Reading a nanobody interface on a LytTR family protein

An arginine sits on a loop of our target, right beside a phenylalanine, offering a binder a positive charge next to an aromatic ring. The target is a LytTR family DNA-binding domain-containing protein from Massilia, and the binder is a nanobody. The structures here are modeled, so every effect on binding is a prediction rather than a measurement.

Target sequence: RQLGAAQGATAAAPAPAPAPLQWIRAAQGQDTRLIAIDEVIYFQSNDKYTSIFLPDGESLIRTPLSKLKEQLDPQQFWQIHRGVIVAARHVAGTRTDFRGRLHVRLKGREEQLVVSRNYVDLFRQM

Starting nanobody: QVQLVESGGGLVQVGGSLRLSCVVSGSYFDEAYIGWYRQAPGKRREMVADIDDSGSTKYAGSVKGRFTISRDNAKKTSYLQMNNVKPEDTGVYYCRLMYNVVYWGQGTQVTVSS

Structure prediction before any mutation:
Amino acid sequence: RQLGAAQGATAAAPAPAPAPLQWIRAAQGQDTRLIAIDEVIYFQSNDKYTSIFLPDGESLIRTPLSKLKEQLDPQQFWQIHRGVIVAARHVAGTRTDFRGRLHVRLKGREEQLVVSRNYVDLFRQM
Amino acid sequence: QVQLVESGGGLVQVGGSLRLSCVVSGSYFDEAYIGWYRQAPGKRREMVADIDDSGSTKYAGSVKGRFTISRDNAKKTSYLQMNNVKPEDTGVYYCRLMYNVVYWGQGTQVTVSS
Repeated sequence: RQLGAAQGATAAAPAPAPAPLQWIRAAQGQDTRLIAIDEVIYFQSNDKYTSIFLPDGESLIRTPLSKLKEQLDPQQFWQIHRGVIVAARHVAGTRTDFRGRLHVRLKGREEQLVVSRNYVDLFRQM
Repeated sequence: QVQLVESGGGLVQVGGSLRLSCVVSGSYFDEAYIGWYRQAPGKRREMVADIDDSGSTKYAGSVKGRFTISRDNAKKTSYLQMNNVKPEDTGVYYCRLMYNVVYWGQGTQVTVSS
């Protein structure tokens, strides 16, 4: 039976939730690069891949952002666009452009990340 | 990776015309807003013109009626037509692509001479 194991099982305490992802395995030519989650600045969705931006460069993985989001600590990683998840500790602040679109500024980097309308509440002043 | 290359800058006489081009390679062109910005020496970079993915345009007040932004999605290219140029239009003109990350080109110099 494909199901049987779930119902009527143990009275034991529920299993703890899985720990958030700590390591990412990314292809690097014929090799595998191990990326500590603490190194990640942001993820960006591309056509076929997810780009991982690091202090020393960029790596690619095939895991879509929706799957990554399920495995990431939401206190440490914020989705700000359907195509971007940023590490909160790397956020320097926000800026509003001439069309009223919110942008995230990053610590020590020049590129700005776009905050889409569905995600602007993350940046409400307390 | 996304790259933007501006061209078409140069020397132009007051009242003259010049057309700038921005060729985009990589992803996002069709979904992105394309902007043209300029920076005069000692000043901050300022918005000149912007065109969204539907073709809707916005202009700085200082260029309205003189400059026209357009896009050709087949060529992945944005154009800035600069007519009736003035000395205050002198500066480095940058193309900007914005979808989920903001990308900039290297810039092209426009110099308006009397």

Numbering is sequential along each chain and follows no antibody scheme. The loop pair is the target's Phe98 and Arg99, met by the binder's Tyr33 in CDR1, Met47 in the framework, and Asp50, Ser56 and Lys58 in CDR2. CDR3 pairs its backbone with the target strand at Gln112 and Val114, and also reaches target Gln44 and His81. Each round is compared with the running best, initially the starting nanobody.

Round 1 makes R96Y+Y99R in CDR3, which is predicted to be very harmful. Binder Arg96 only grazes the target, whereas binder Tyr99 rests on target His81, bonds to it through the backbone and hydrogen-bonds to target Arg82. The mutant cannot be placed reliably, and this round alone cannot divide the blame.

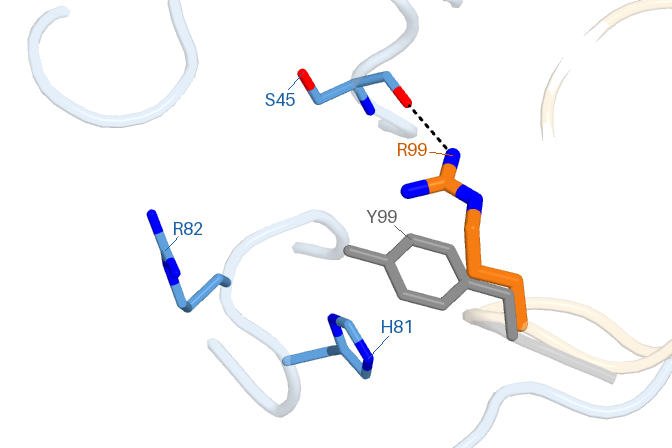
Y99R near target Ser45, His81 and Arg82, with the old side chain gray, the new one orange and target residues blue. These views use one predicted model apiece and draw its polar contacts as dashes; the text follows the consensus of the predictions, so the two can differ.

Round 2, D52S in CDR2, is predicted to improve binding. Both aspartate and serine make only glancing contact with target Arg99, so the contacts do not explain why the smaller, uncharged residue does better. Ser52 joins the running best.

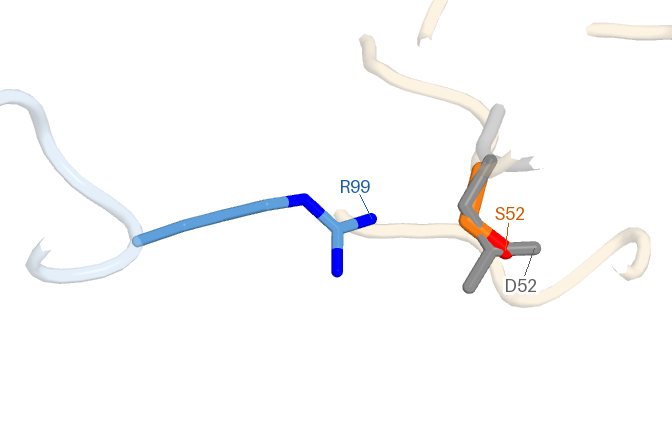
D52S beside target Arg99.

Round 3 tries S54G, also in CDR2, and is predicted to be neutral. Neither residue keeps a steady contact with the target, which suggests that removing the side chain costs the interface little. The running best keeps Ser54.

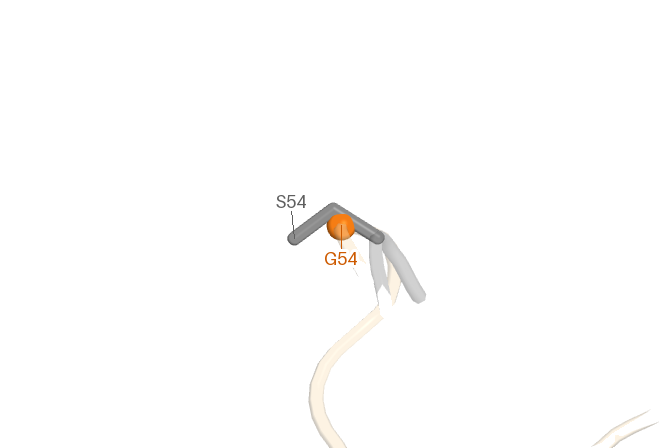
S54G, with no target residue close enough to draw.

In round 4, V101P in CDR3 is expected to hurt badly. The valine lies against target Glu111 and Leu113, and with proline there is no trustworthy model of the complex. Both neighboring binder residues make backbone hydrogen bonds to the target strand, so proline's constrained ring may distort that pairing.

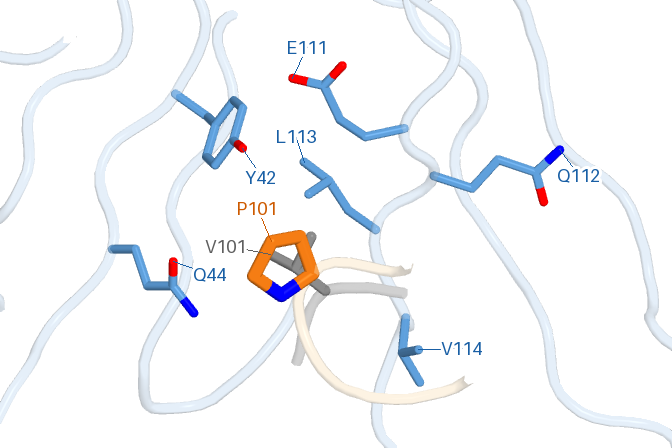
V101P among target Gln44, Glu111, Gln112, Leu113 and Val114.

Round 5 brings Y33Q to CDR1 and is predicted to impair binding greatly. Tyrosine leans on target Arg99, while glutamine merely brushes target Asp97, Phe98 and Arg99. An aromatic ring gives arginine a broad face to lie against, which a flexible amide probably cannot replace.

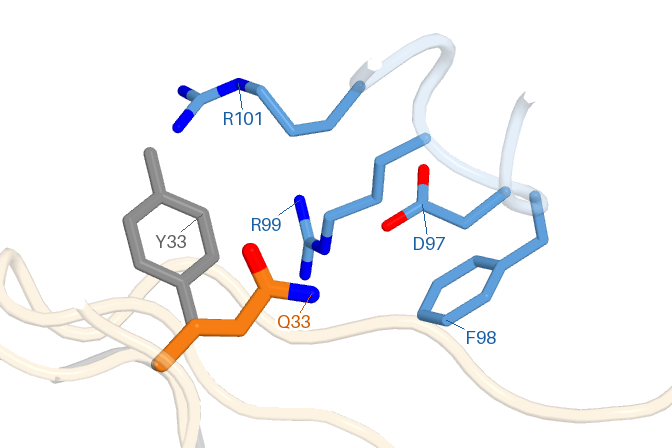
Y33Q facing target Asp97, Phe98, Arg99 and Arg101.

Round 6, K58W+N100V, is predicted to be strongly deleterious. In CDR2, Lys58 contacts target Phe98 and Arg99. In CDR3, Asn100 hydrogen-bonds to target Gln44, nestles against His81 and Val84, and pairs with the Val114 backbone. The mutant has no dependable pose. Valine cannot make the side-chain hydrogen bond, but the bulky tryptophan may also contribute.

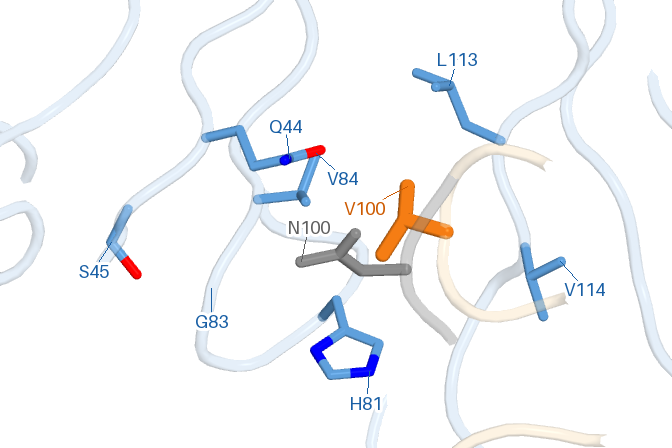
N100V amid target Gln44, His81, Val84 and Val114.

Round 7 reverses a charge with K58E, which is predicted to be harmless but brings no gain. Glutamate lies against target Phe98 and Arg99 just as lysine does. Charge therefore seems to matter little here, despite the nearby arginine, and the running best is unchanged.

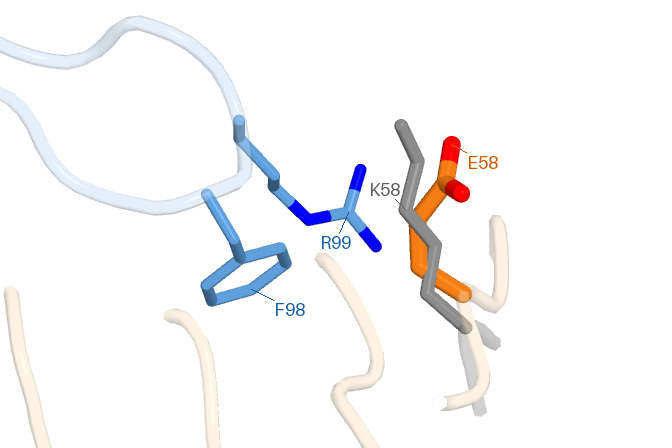
K58E next to target Phe98 and Arg99.

Round 8 takes Y99R alone, and it is predicted to be very harmful. The tyrosine's bonds to target His81 and Arg82 give way to faint contacts with target Gln44, Ser45, His81 and Val114. Binder Tyr28 also loses its hydrogen bonds to Gln44 and the Ser45 backbone. Trading a ring for a positive charge near Arg82 plausibly unsettles this whole region, and could by itself account for round 1.

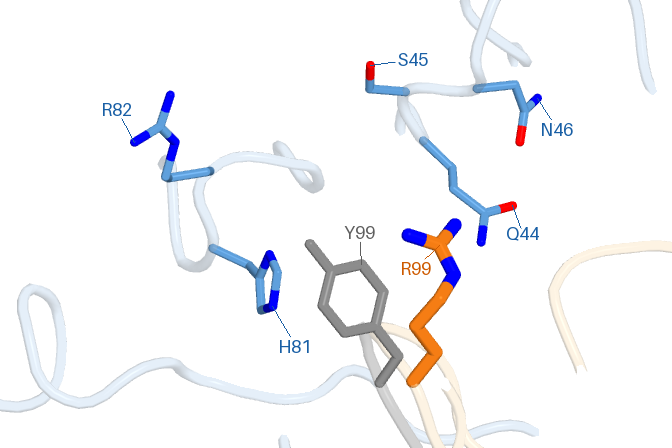
Y99R with target Gln44, Ser45, His81 and Arg82.

Round 9 makes M98D+V102I in CDR3, a pair predicted to be beneficial. Binder Met98 rests against target Arg101 and Val114. Aspartate instead forms a salt bridge with Arg101 and a hydrogen bond to target His103, though it sits near the like charge of target Asp97. Binder Ile102 keeps valine's backbone bond and packing with target Gln112 and also reaches His103 and Val114. Either the polar pairing or the fuller packing could supply the gain, and both mutations are carried forward.

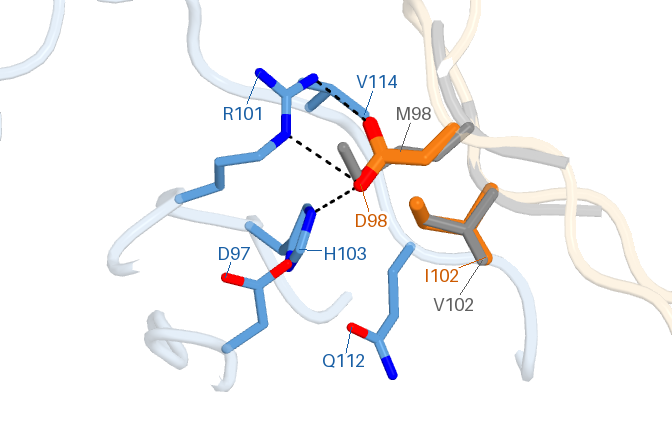
M98D+V102I with target Asp97, Arg101, His103, Gln112 and Val114.

In round 10, S27G+Y103F is expected to hurt. In CDR1, glycine gives up serine's slight touch on target Asp47. In CDR3, phenylalanine lacks the hydroxyl of Tyr103, and a hydrogen bond to target Gln44 dwindles to a marginal contact. That bond is the likelier cause, although the mutations are not tested separately.

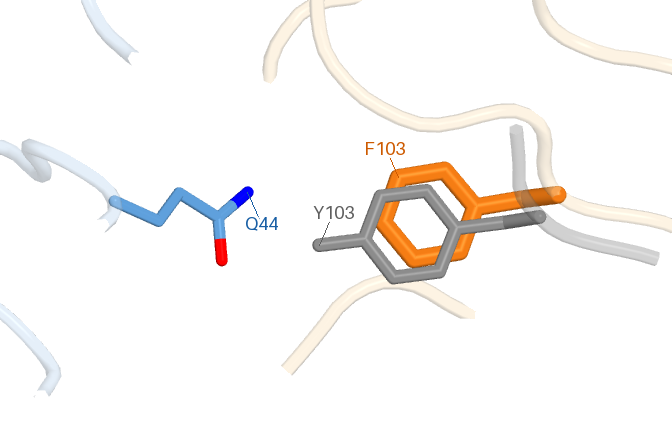
Y103F beside target Gln44.

Round 11, D50G in CDR2, is predicted to impair binding severely. The aspartate sits against target Phe98 and Arg99 and forms a salt bridge with the arginine. Glycine offers neither charge nor side-chain surface, which may be why the complex can no longer be modeled with confidence.

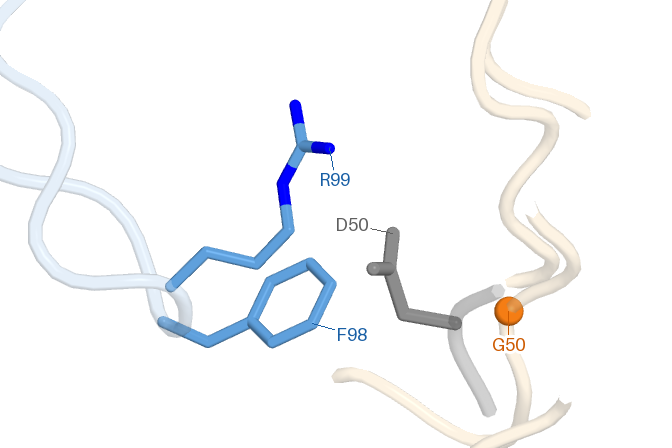
D50G at target Phe98 and Arg99.

Round 12 combines S27N+V101M and is predicted to be harmful. Binder Asn27 gains a hydrogen bond to target Asp47. Methionine contacts target Glu111 and Leu113, where valine in the running best contacts Gln44 and Leu113. Meanwhile binder Asn100 loses its bond to Gln44, and binder Ile102 leaves target Val114. The longer side chain may displace its neighbors, a reminder to look beyond a newly gained bond.

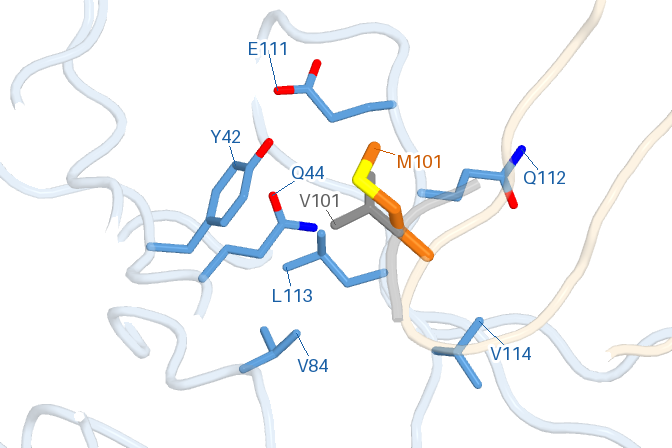
V101M among target Gln44, Glu111, Leu113 and Val114.

Round 13 changes the same positions with S27D+V101F, which is predicted to be highly deleterious. No reliable pose emerges, so the reasons are conjecture. Aspartate could repel target Asp47, and phenylalanine could overfill the space valine occupies by target Gln44 and Leu113.

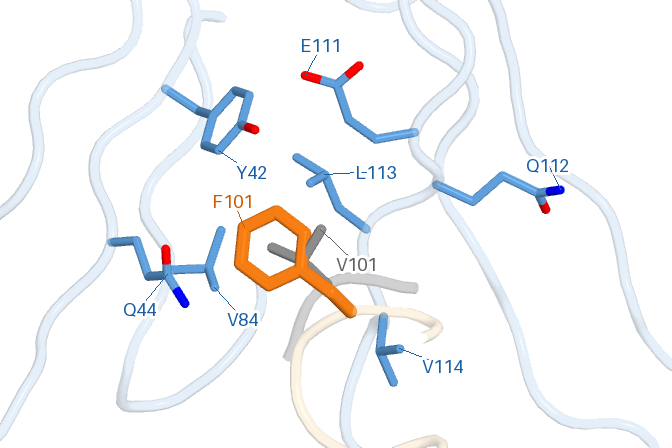
V101F near target Tyr42, Gln44, Val84 and Leu113.

Round 14, S27E+D50Q, is expected to hurt a great deal. The binder's placement is again uncertain. Glutamine lacks the charge that binder Asp50 uses to pair with target Arg99, consistent with round 11, but a glutamate near target Asp47 may share responsibility.

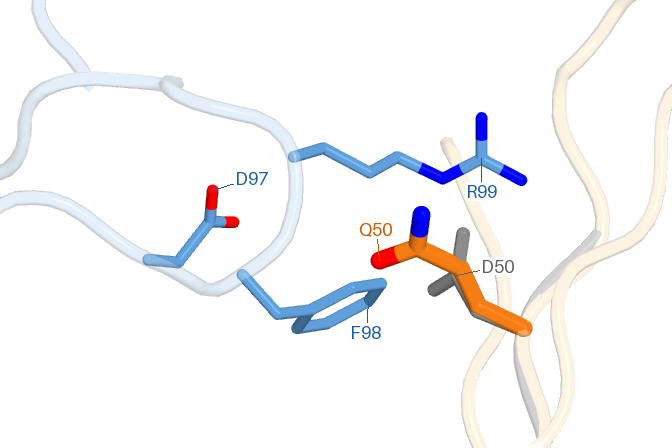
D50Q, laid onto the earlier design's pose, with target Asp97, Phe98 and Arg99.

In round 15, N100G is predicted to impair binding sharply. Glycine retains the backbone bond to target Val114 but loses the hydrogen bond to Gln44 and the packing on Gln44, His81 and Val84. Other contacts shift too: binder Glu31 gains a salt bridge to target Arg82, binder Asp98 loses its bond to target His103, and binder Arg96 approaches the like charge of target Arg101. The asparagine side chain appears to help seat CDR3.

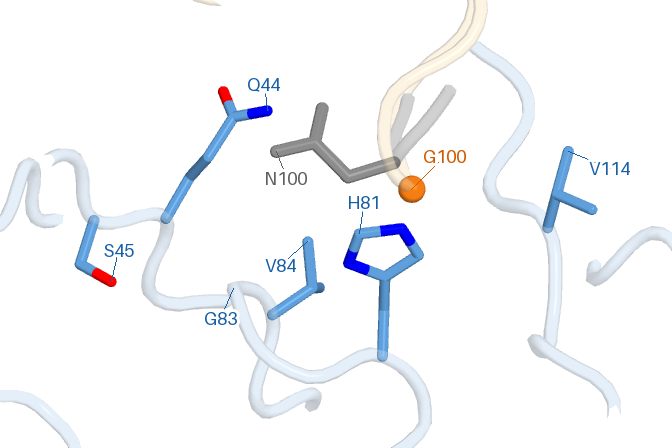
N100G amid target Gln44, His81, Val84 and Val114.

Round 16 shortens a CDR2 side chain with I51A and is predicted to be neutral. Isoleucine and alanine each just skim target Arg99, so the extra bulk seems to add little at the interface. The running best keeps Ile51.

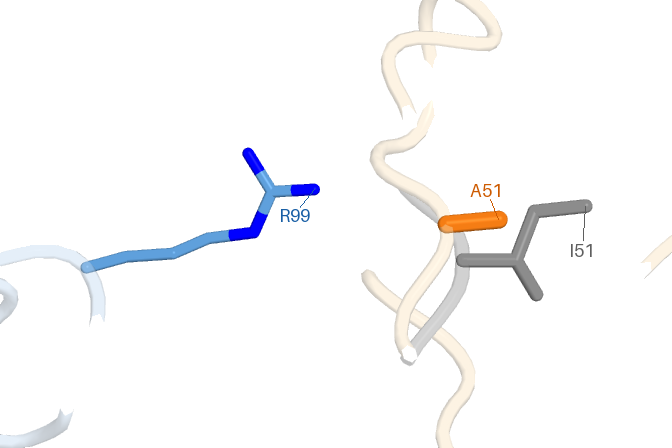
I51A near target Arg99.

Round 17 introduces K58Y, which is predicted to be helpful. Lysine touches both target Phe98 and Arg99, while tyrosine settles on Phe98 alone. Binder Asp50 exchanges its packing on Arg99 for a backbone hydrogen bond and keeps the salt bridge. Since glutamate at position 58 makes no difference, aromatic packing is a likelier explanation than removal of the positive charge. Tyr58 enters the running best.

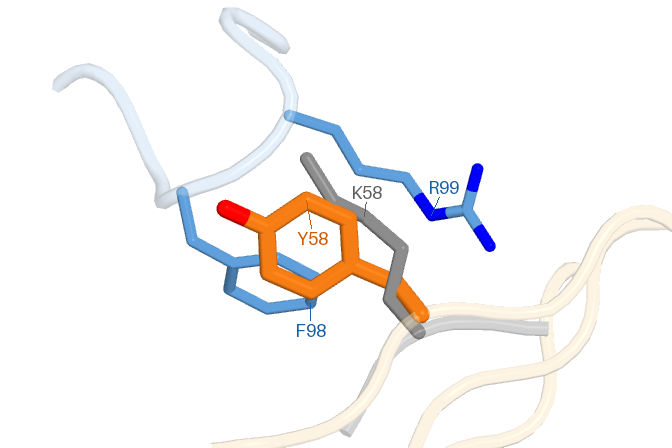
K58Y next to target Phe98 and Arg99.

Round 18 introduces V101T, which is predicted to be very harmful. Threonine keeps valine's contact with target Leu113 but not with Gln44. Binder Asn100 slips off target Val84 and binder Ile102 off target Val114, although binder Glu31 gains a salt bridge to target Arg82. Threonine has nearly valine's shape, so the position seems to need nonpolar character as well as fit.

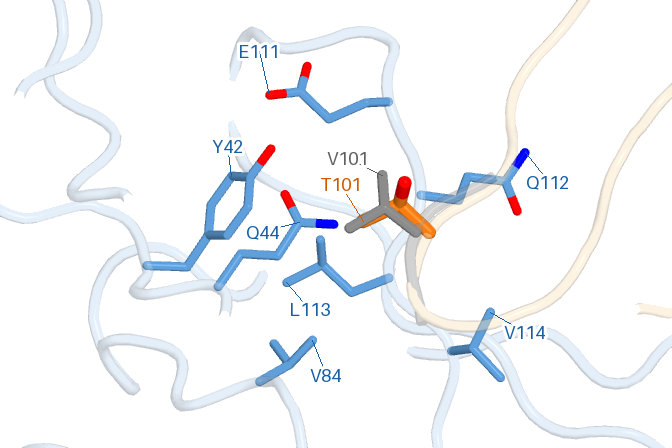
V101T among target Gln44, Val84, Leu113 and Val114.

The best design overall comes from round 17. It carries D52S+K58Y+M98D+V102I, has a confidently modeled interface, and is predicted to bind far better than the start.

Final nanobody: QVQLVESGGGLVQVGGSLRLSCVVSGSYFDEAYIGWYRQAPGKRREMVADISDSGSTYYAGSVKGRFTISRDNAKKTSYLQMNNVKPEDTGVYYCRLDYNVIYWGQGTQVTVSS

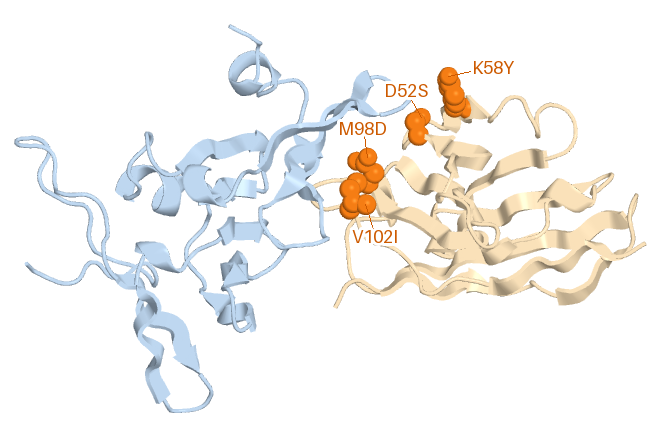
The final complex, with the target pale blue, the binder pale orange and side chains that differ from the start as orange spheres.

What does this target want? At its Phe98 and Arg99 loop, the predictions favor an acid accompanied by aromatic rings: binder Asp50 for the salt bridge, Tyr33 against the arginine and Tyr58 against the phenylalanine. They also prefer serine to aspartate at binder position 52, for unclear reasons, while positions 51 and 54 tolerate smaller residues.

In CDR3, the predictions favor Tyr99 on target His81, the amide of Asn100 bonded to target Gln44, and a compact, nonpolar Val101 against target Leu113. They favor binder Asp98 and Ile102 as a pair, one meeting target Arg101 and the other packing along the target strand, and probably the hydroxyl of binder Tyr103 too. The changes to avoid are those that strip the charge from binder position 50, the rings from 33 or 99, or the amide from 100, and those that make 101 rigid, polar or, less certainly, larger.